The starting design is an antibody Fv directed at a class I/II-fold, pyridoxal phosphate-dependent aminotransferase from Staphylococcus aureus. All structures and binding outcomes described here are computed, not measured.

Target: MPPIHGKNIATRILNDESLLRTWREELDDMKKSLNEKRELLFSKMNDYEIPKDIIGFYNQKGMFVVLNITREQIKKLRTKYSIYILDNGRVSISTITGNNIDYICNGIKNVLKNR

Starting design: VH: DVQLQESGPSLVKPSQTLSLTCSVTGDSVTSYRRSWIRKFPGNRLEYMGYVSSKGETYYNPSLKSRISITRDTSKNQYYLDLNSVTTEDTATYYCANLVKDYWGQGTLVTVSA VL: DIVLTQSPATLSVTPGNSVSLSCRASQSIRLLLHWYQQKSHESPRLLIKYASTRLSGIPSRFRGRGRGTRFRLSINSVETEDFGMYFCQQIFKQPRTFGGGTKLEIK

Modelled complex:
Amino acid sequence: MPPIHGKNIATRILNDESLLRTWREELDDMKKSLNEKRELLFSKMNDYEIPKDIIGFYNQKGMFVVLNITREQIKKLRTKYSIYILDNGRVSISTITGNNIDYICNGIKNVLKNR
Amino acid sequence: DVQLQESGPSLVKPSQTLSLTCSVTGDSVTSYRRSWIRKFPGNRLEYMGYVSSKGETYYNPSLKSRISITRDTSKNQYYLDLNSVTTEDTATYYCANLVKDYWGQGTLVTVSA
Amino acid sequence: DIVLTQSPATLSVTPGNSVSLSCRASQSIRLLLHWYQQKSHESPRLLIKYASTRLSGIPSRFRGRGRGTRFRLSINSVETEDFGMYFCQQIFKQPRTFGGGTKLEIK
């Protein structure tokens, strides 16, 4: 969910149509961004030759990817690499950027070596 | 301090096999996919193929019947063999780890009678 | 194969001026495009990954943009060290083809 912009609560009625159009545009932009980030993640995971069975369920509307890795591997990503994945293996797609994707994928590859 | 270095003959006759070696130091040849790329006179680059960390290969269909990429993990090297060369195979050949953007210096191979 | 068409083939510029290089793909490659620089007698160097992400150490005067089939590399205030060849590469599918290159030369 995008952050709330401004605090123009008093003008809400006058901007109802404008607010709805703006909100719809922000949702569409977020969908495009999430799809692009998902594609970058999968492309980079392929480059690092991370096995396809490590990639769990995802869909076009999802805001996360689920990694099929162990709790010990998740802990190591957090403690050794400072990569914060939820304990159920979920990675928020919105946090992935071109700048951090190599680091994230390299960390995943490394914890897979230490099964 | 990772280094890739190509070696092999600079001159090959038509119909022969062009054979090059990429020596990898500072990293294992099995750590990443290893690629060969060539640059023709006139500055056109062609992606030739790779050998994966598991030893699986991919070859550009434009080269499919002529190309072989292999490796020797004990020597930490990987190799390019290109069969039945013609003068159109004259190019500078690069070995590369495109995941980390590490390239050899390139070696010019001229195919001439 | 996905064809990448770079234009212009040669771009002559006086240092200090700005330029823009074009790369067009024969089909959508989303954001999966890299830009390389190659100076004389050197190996290619990756400048920009995923259309717009500069690698560490690349000057901010280099800026990539675009998506789908149309991509551009901009160089603001060209410096003498920037002259050389520029290639785009798509990483959407194999073979990961390169564009034909743009030669940036001094005017």

Residues are numbered sequentially along each chain, not by an antibody scheme. Binder residues are marked heavy or light, and unmarked residues belong to the target.

The Fv sits across an acidic helical stretch from Glu36 to Tyr48. Light Arg67 and light Arg30 pair with Glu36 and Glu39, while light Tyr50 rests on Leu40 and Lys44. Farther along, light Arg96 and heavy Arg33 converge on Asp47, and heavy Tyr32 and heavy Val99 lie against Tyr48. The binder also reaches the loop residues Glu49, Gly98 and Asn99, and a second helix bearing Asp102 and Lys109. Each trial is compared with the baseline, the best design up to that point.

## Trial 1

Light L31I + R96I alters a CDR-L1 leucine lying against Glu36 and Leu40 and the CDR-L3 arginine paired with Asp47. This binder should bind far less avidly than the baseline, and is set aside. No reliable pose emerges. Isoleucine cannot form a salt bridge, which makes the lost charge a likely cause, although the two changes are not separated.

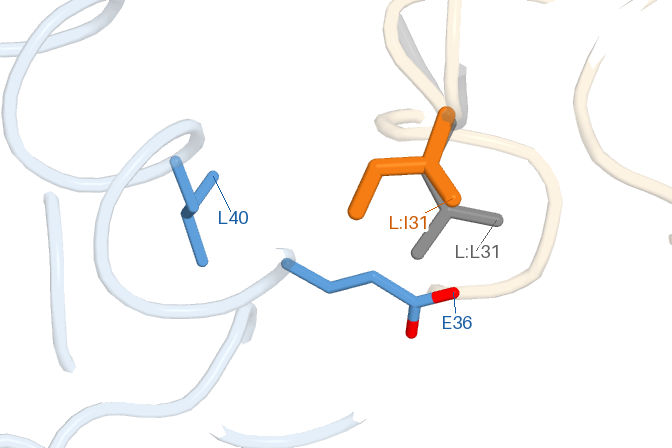
Light L31I near Glu36 and Leu40, with the old side chain gray, the new one orange and target residues blue. The close-ups each come from a single predicted structure, whose polar contacts are dashed; the description keeps to bonds found in a majority of the models.

## Trial 2

Heavy V99P + light L32F replaces the CDR-H3 valine against Asp47 and Tyr48 and the CDR-L1 leucine against Ser43. All told, the variant is predicted to bind much more weakly, and the baseline stands. The complex cannot be modelled with confidence. Proline may distort its loop, or phenylalanine may crowd the target helix.

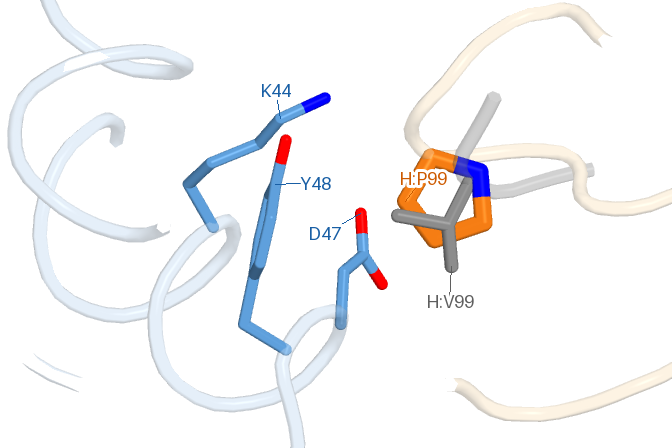
Heavy V99P with Lys44, Asp47 and Tyr48.

## Trial 3

Light R30G removes a CDR-L1 side chain that lies along Glu39 and forms a salt bridge with it. The model suggests that this enhances recognition, and the variant becomes the baseline.

Light Gly30 only grazes Glu36 and Glu39. Light Tyr50 gains contact with Gly98 and a hydrogen bond to Asp102, while light Leu31 leaves Leu40 and light Lys49 loses its hydrogen bond to the Gly98 backbone. A small, flexible residue may let the light chain settle more favorably, outweighing the lost ion pair.

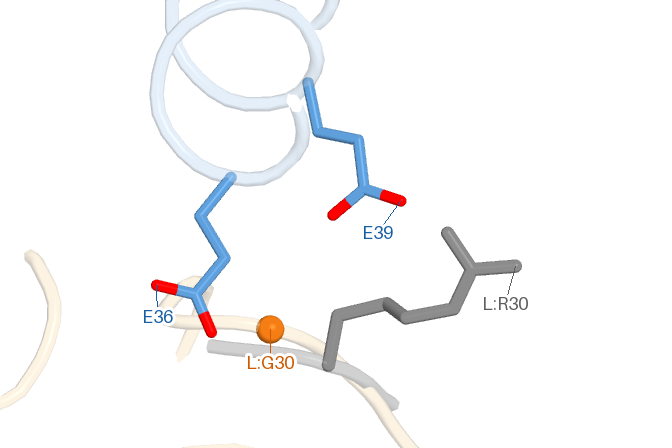
Light R30G beside Glu36 and Glu39.

## Trial 4

Light R96G removes the CDR-L3 side chain paired with Asp47. The binder is now expected to engage the target far less readily, so the change is dropped. Its placement becomes uncertain. This single change shows that the position matters, probably because Asp47 needs a positive partner here, as trial 1 also suggests.

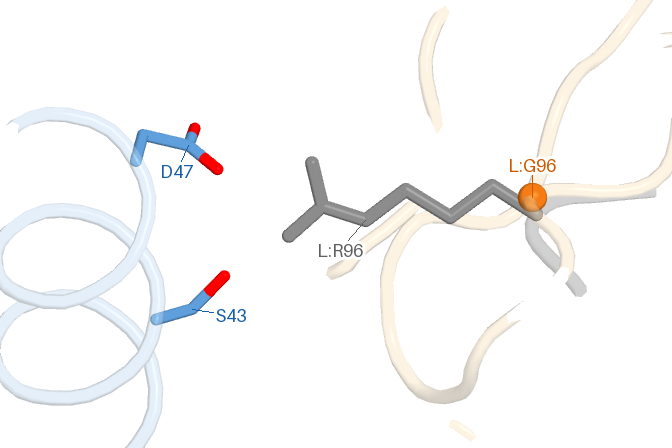
Light R96G with Ser43 and Asp47.

## Trial 5

Light G30R + L32Y restores arginine where glycine skims Glu36 and Glu39, and replaces the leucine now touching Leu40 and Ser43. In the prediction, this is a large step backward, and neither change is kept. No dependable pose is found. Since the starting design docks with light Arg30, suspicion falls mainly on the tyrosine, whose ring may not fit against the helix.

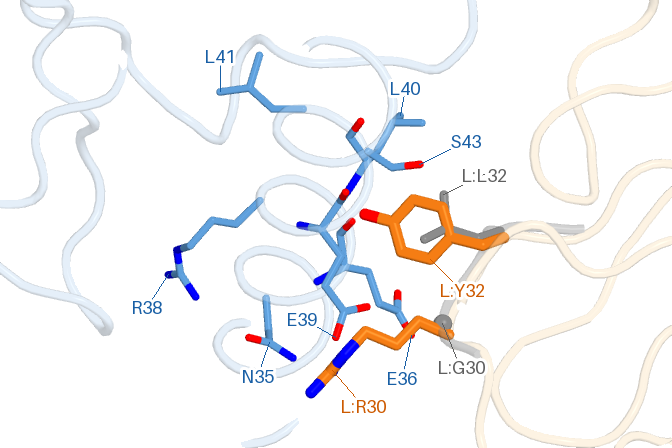
Light G30R + L32Y, laid onto the earlier design's pose, beside target residues including Glu36, Glu39, Leu40 and Ser43.

## Trial 6

Heavy S31A + light R96K changes a CDR-H1 serine whose backbone hydrogen-bonds to Lys109, along with the arginine paired with Asp47. The variant should bind more tightly than the baseline, and both changes are carried forward.

Both interactions persist, and heavy Arg33 gains packing against Glu49. Lysine keeps the charge that isoleucine and glycine lack, and its slimmer tip may fit better around Asp47. This trial alone cannot assign the gain to either change.

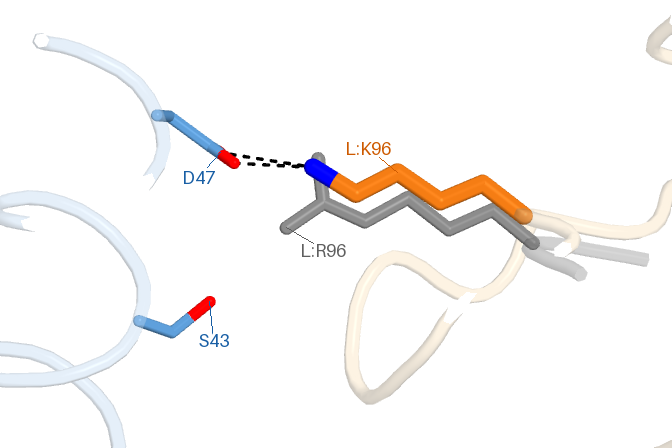
Light R96K near Ser43 and Asp47.

## Trial 7

Heavy R33V + light T53F replaces the CDR-H1 arginine that bridges Asp47 and Glu49 and hydrogen-bonds to the Asn46 backbone, plus the CDR-L2 threonine against Gly98 and Asn99. This binder should bind far less avidly, leaving the baseline unchanged. It has no well-defined pose. Valine can make none of the arginine's polar interactions, and phenylalanine may be too large beside the target loop.

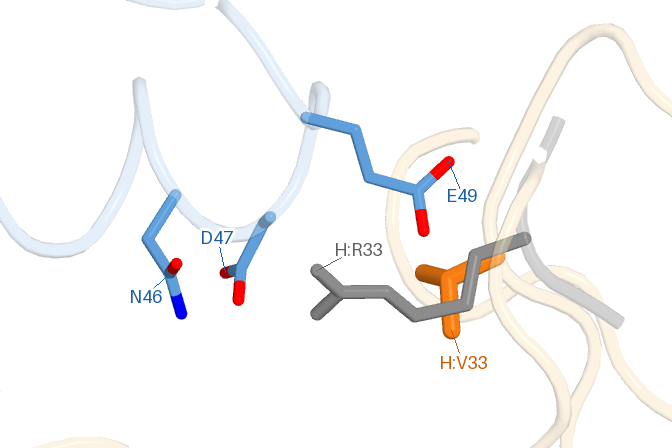
Heavy R33V with Asn46, Asp47 and Glu49.

## Trial 8

Light T53E + I91L changes the threonine against Gly98 and Asn99 and a CDR-L3 isoleucine that brushes Ser43 and Lys44. Overall, predicted binding is much weaker, and the pair is discarded.

Light Glu53 still touches Gly98 and hydrogen-bonds to Asn99, while the backbone of light Leu91 bonds to Ser43. These contacts do not explain the loss. One possibility is the cost of bringing a carboxylate toward an already acidic surface.

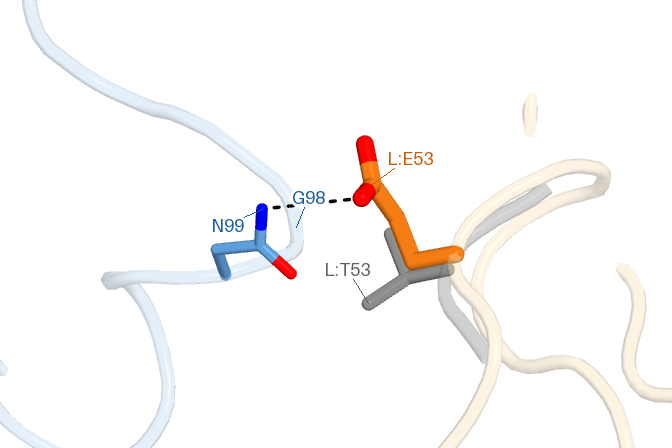
Light T53E beside Gly98 and Asn99.

## Trial 9

Heavy A31S returns serine to the position whose backbone bonds to Lys109. The model suggests essentially no effect on recognition, so the baseline keeps alanine. The hydrogen bond remains, as expected for a main-chain interaction. With serine and alanine equivalent here, the gain in trial 6 most likely comes from light R96K.

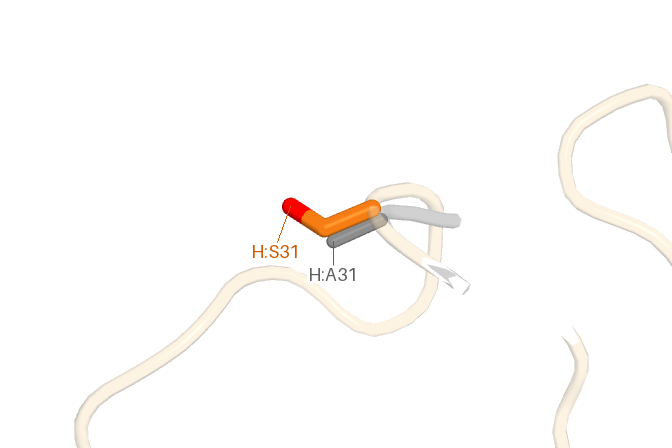
Heavy A31S, with no target residue close enough to be drawn.

## Trial 10

Heavy R33M + light L32K replaces the arginine that holds Asn46, Asp47 and Glu49, and the leucine that now contacts Glu39, Leu40 and Ser43. The binder is predicted to engage far less readily, and the baseline is retained. No convincing pose results. Methionine offers length without charge, while lysine puts a charge beside nonpolar Leu40; either could be responsible.

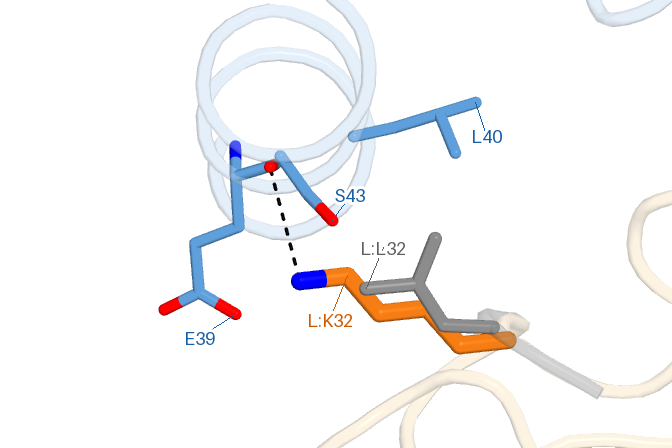
Light L32K with Glu39, Leu40 and Ser43.

## Trial 11

Heavy R33Q alone changes the arginine that reaches Asn46, Asp47 and Glu49. The mutant looks like a major setback in computed binding and is not kept. Glutamine makes only marginal contact with the two acids. Together with the valine and methionine variants, this suggests that the site needs arginine's reach and positive charge, and that polarity alone is insufficient.

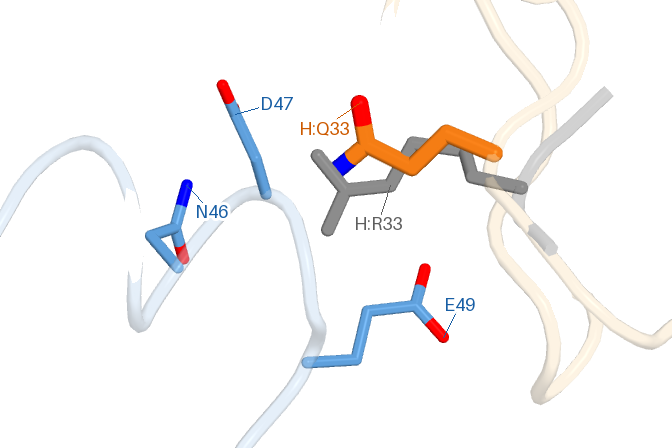
Heavy R33Q near Asn46, Asp47 and Glu49.

## Trial 12

Heavy S53R replaces a CDR-H2 serine that hydrogen-bonds to Glu49 through both backbone and side chain. The variant should bind much less tightly than the baseline, which stands.

The arginine keeps the backbone bond, adds one to the Tyr48 backbone, and lies against Glu49 and Lys109. However, it forms no salt bridge with Glu49 and brings its charge close to that of Lys109. Repulsion and loss of the serine's side-chain bond probably outweigh the added contact.

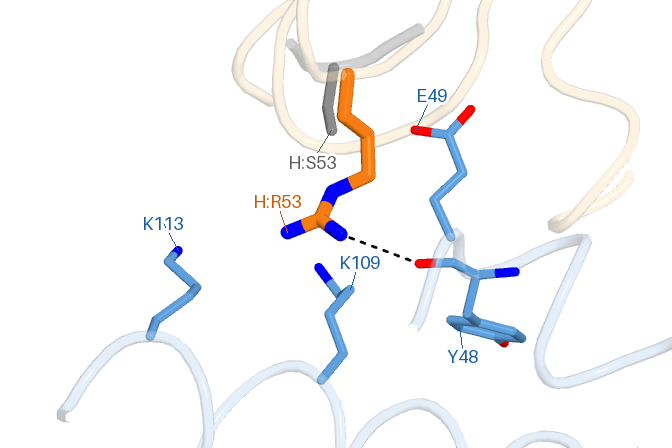
Heavy S53R among Tyr48, Glu49, Lys109 and Lys113.

## Trial 13

Light I29V shortens a CDR-L1 residue with no consistent target contact. This binder should bind about as avidly as the baseline, and the change is not adopted. Valine also stays clear of the target, so the missing methyl group presumably matters little.

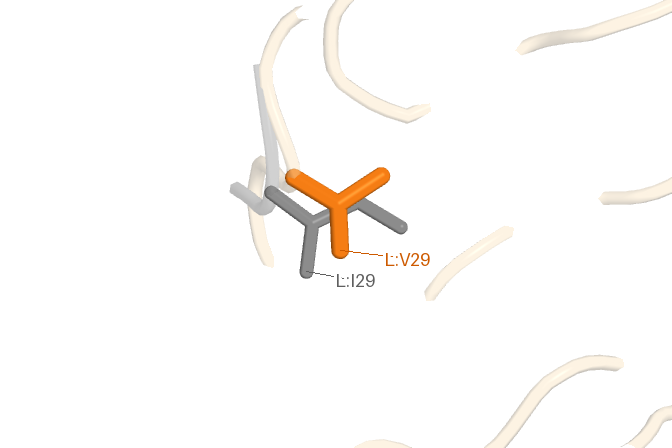
Light I29V, with no target residue near enough to be drawn.

## Trial 14

Light G30D + T53V changes the glycine skimming Glu36 and Glu39 and the threonine against Gly98 and Asn99. All told, the variant is expected to bind far more weakly, and is dropped. Its pose is unresolved. Aspartate may be repelled by the two glutamates and costs the loop glycine's flexibility, while valine removes a hydroxyl beside a polar loop. Their shares of the loss are unknown.

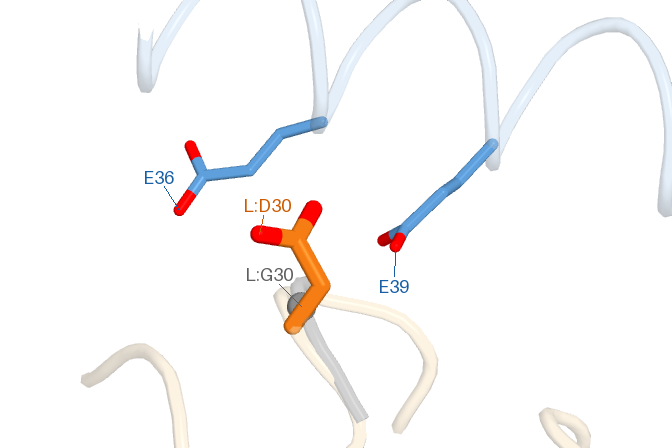
Light G30D, laid onto the earlier design's pose, with Glu36 and Glu39.

## Trial 15

Heavy D101N + light F92K alters a CDR-H3 aspartate with no stable target contact and a CDR-L3 phenylalanine that only grazes Glu39. The model suggests enhanced recognition, and this variant becomes the baseline.

Light Lys92 lies along Glu39 and forms a salt bridge with it. Heavy Asn101 makes no steady contact, but heavy Tyr32 gains a hydrogen bond to Asn106 and packing against Lys109. The new ion pair is a plausible contributor, though both changes make the binder more positive toward an acidic surface and neither is tested alone.

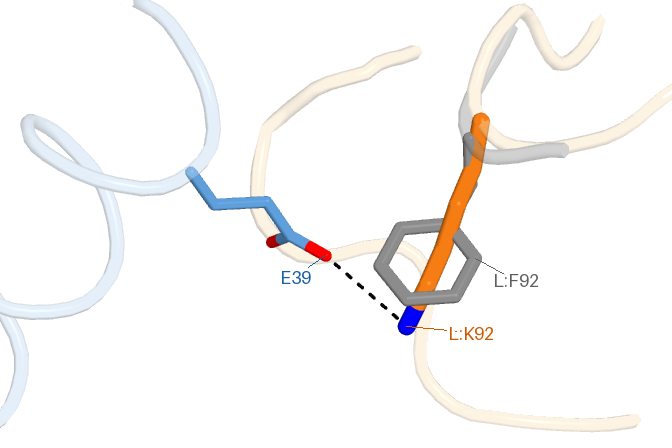
Light F92K beside Glu39.

## Trial 16

Heavy S53T + light I29V changes the serine bonded to Glu49 and an isoleucine that now brushes Glu39. The binder is predicted to engage about as before, so the baseline is unchanged. Threonine keeps both hydrogen bonds and adds packing on Glu49, while valine remains peripheral. Unlike arginine, threonine preserves the short hydroxyl side chain that seems to suit this site.

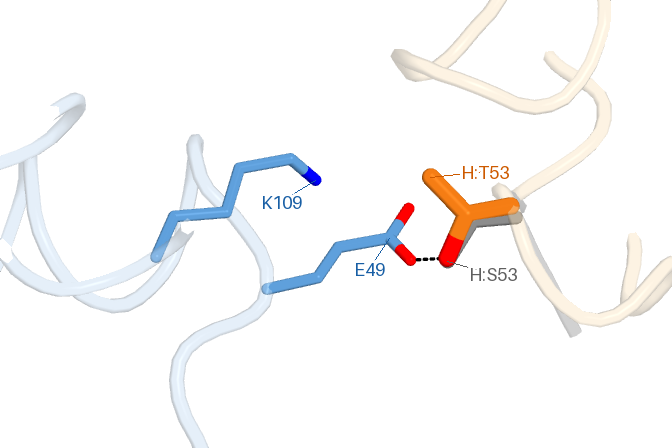
Heavy S53T with Glu49 and Lys109.

## Trial 17

Heavy V29I + light I29V changes a CDR-H1 valine with no consistent target contact and the isoleucine at the fringe of Glu39. The computed result is about even, and neither change is carried forward. Both residues keep their marginal roles, consistent with conservative swaps outside the core of the interface.

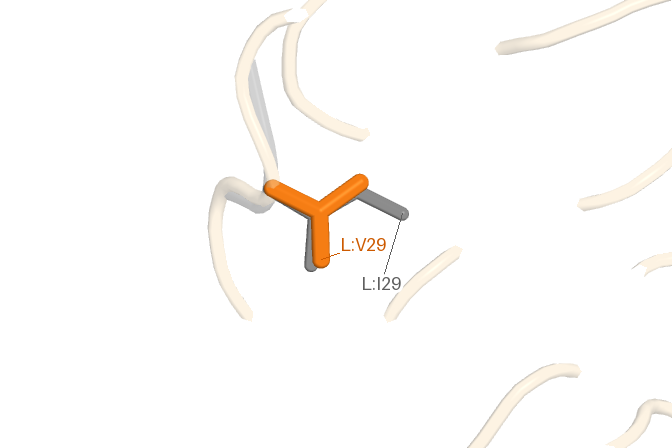
Light I29V, shown without target residues because none is close enough.

## Final design and target preferences

The best design is that of trial 15, carrying heavy S31A + D101N and light R30G + F92K + R96K. It has a confidently modelled interface and is predicted to bind far better than the starting design.

Final design: VH: DVQLQESGPSLVKPSQTLSLTCSVTGDSVTAYRRSWIRKFPGNRLEYMGYVSSKGETYYNPSLKSRISITRDTSKNQYYLDLNSVTTEDTATYYCANLVKNYWGQGTLVTVSA VL: DIVLTQSPATLSVTPGNSVSLSCRASQSIGLLLHWYQQKSHESPRLLIKYASTRLSGIPSRFRGRGRGTRFRLSINSVETEDFGMYFCQQIKKQPKTFGGGTKLEIK

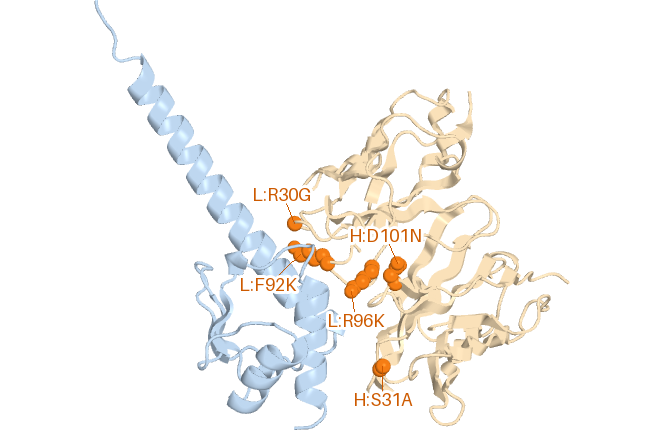
The final complex, with the target pale blue, the binder pale orange and side chains that differ from the start as orange spheres.

The predictions favor positive side chains placed precisely against the target's acids. The best-supported are arginine at heavy 33, spanning Asp47 and Glu49, and lysine, apparently ahead of arginine, at light 96 against Asp47. Light Lys92, Arg67 and Lys49 add pairs with Glu39, Glu36 and Asp102. Around these charges, heavy Tyr32 and light Tyr50 supply packing and hydrogen bonds, although neither is varied.

Compact residues are favored elsewhere: glycine at light 30, and serine or threonine at heavy 53. Light Leu32, light Thr53 and heavy Val99 are best retained, with the caveat that their replacements occur only in paired changes. Heavy 31 and position 29 of either chain tolerate conservative swaps.

The predictions argue against neutralizing heavy 33 or light 96, placing a positive charge close to Lys109 and, less certainly, adding aromatic bulk at light 32 or acids at light 30 and 53. Extra salt bridges and hydrogen bonds appear to help only when the side chain also fits its surroundings.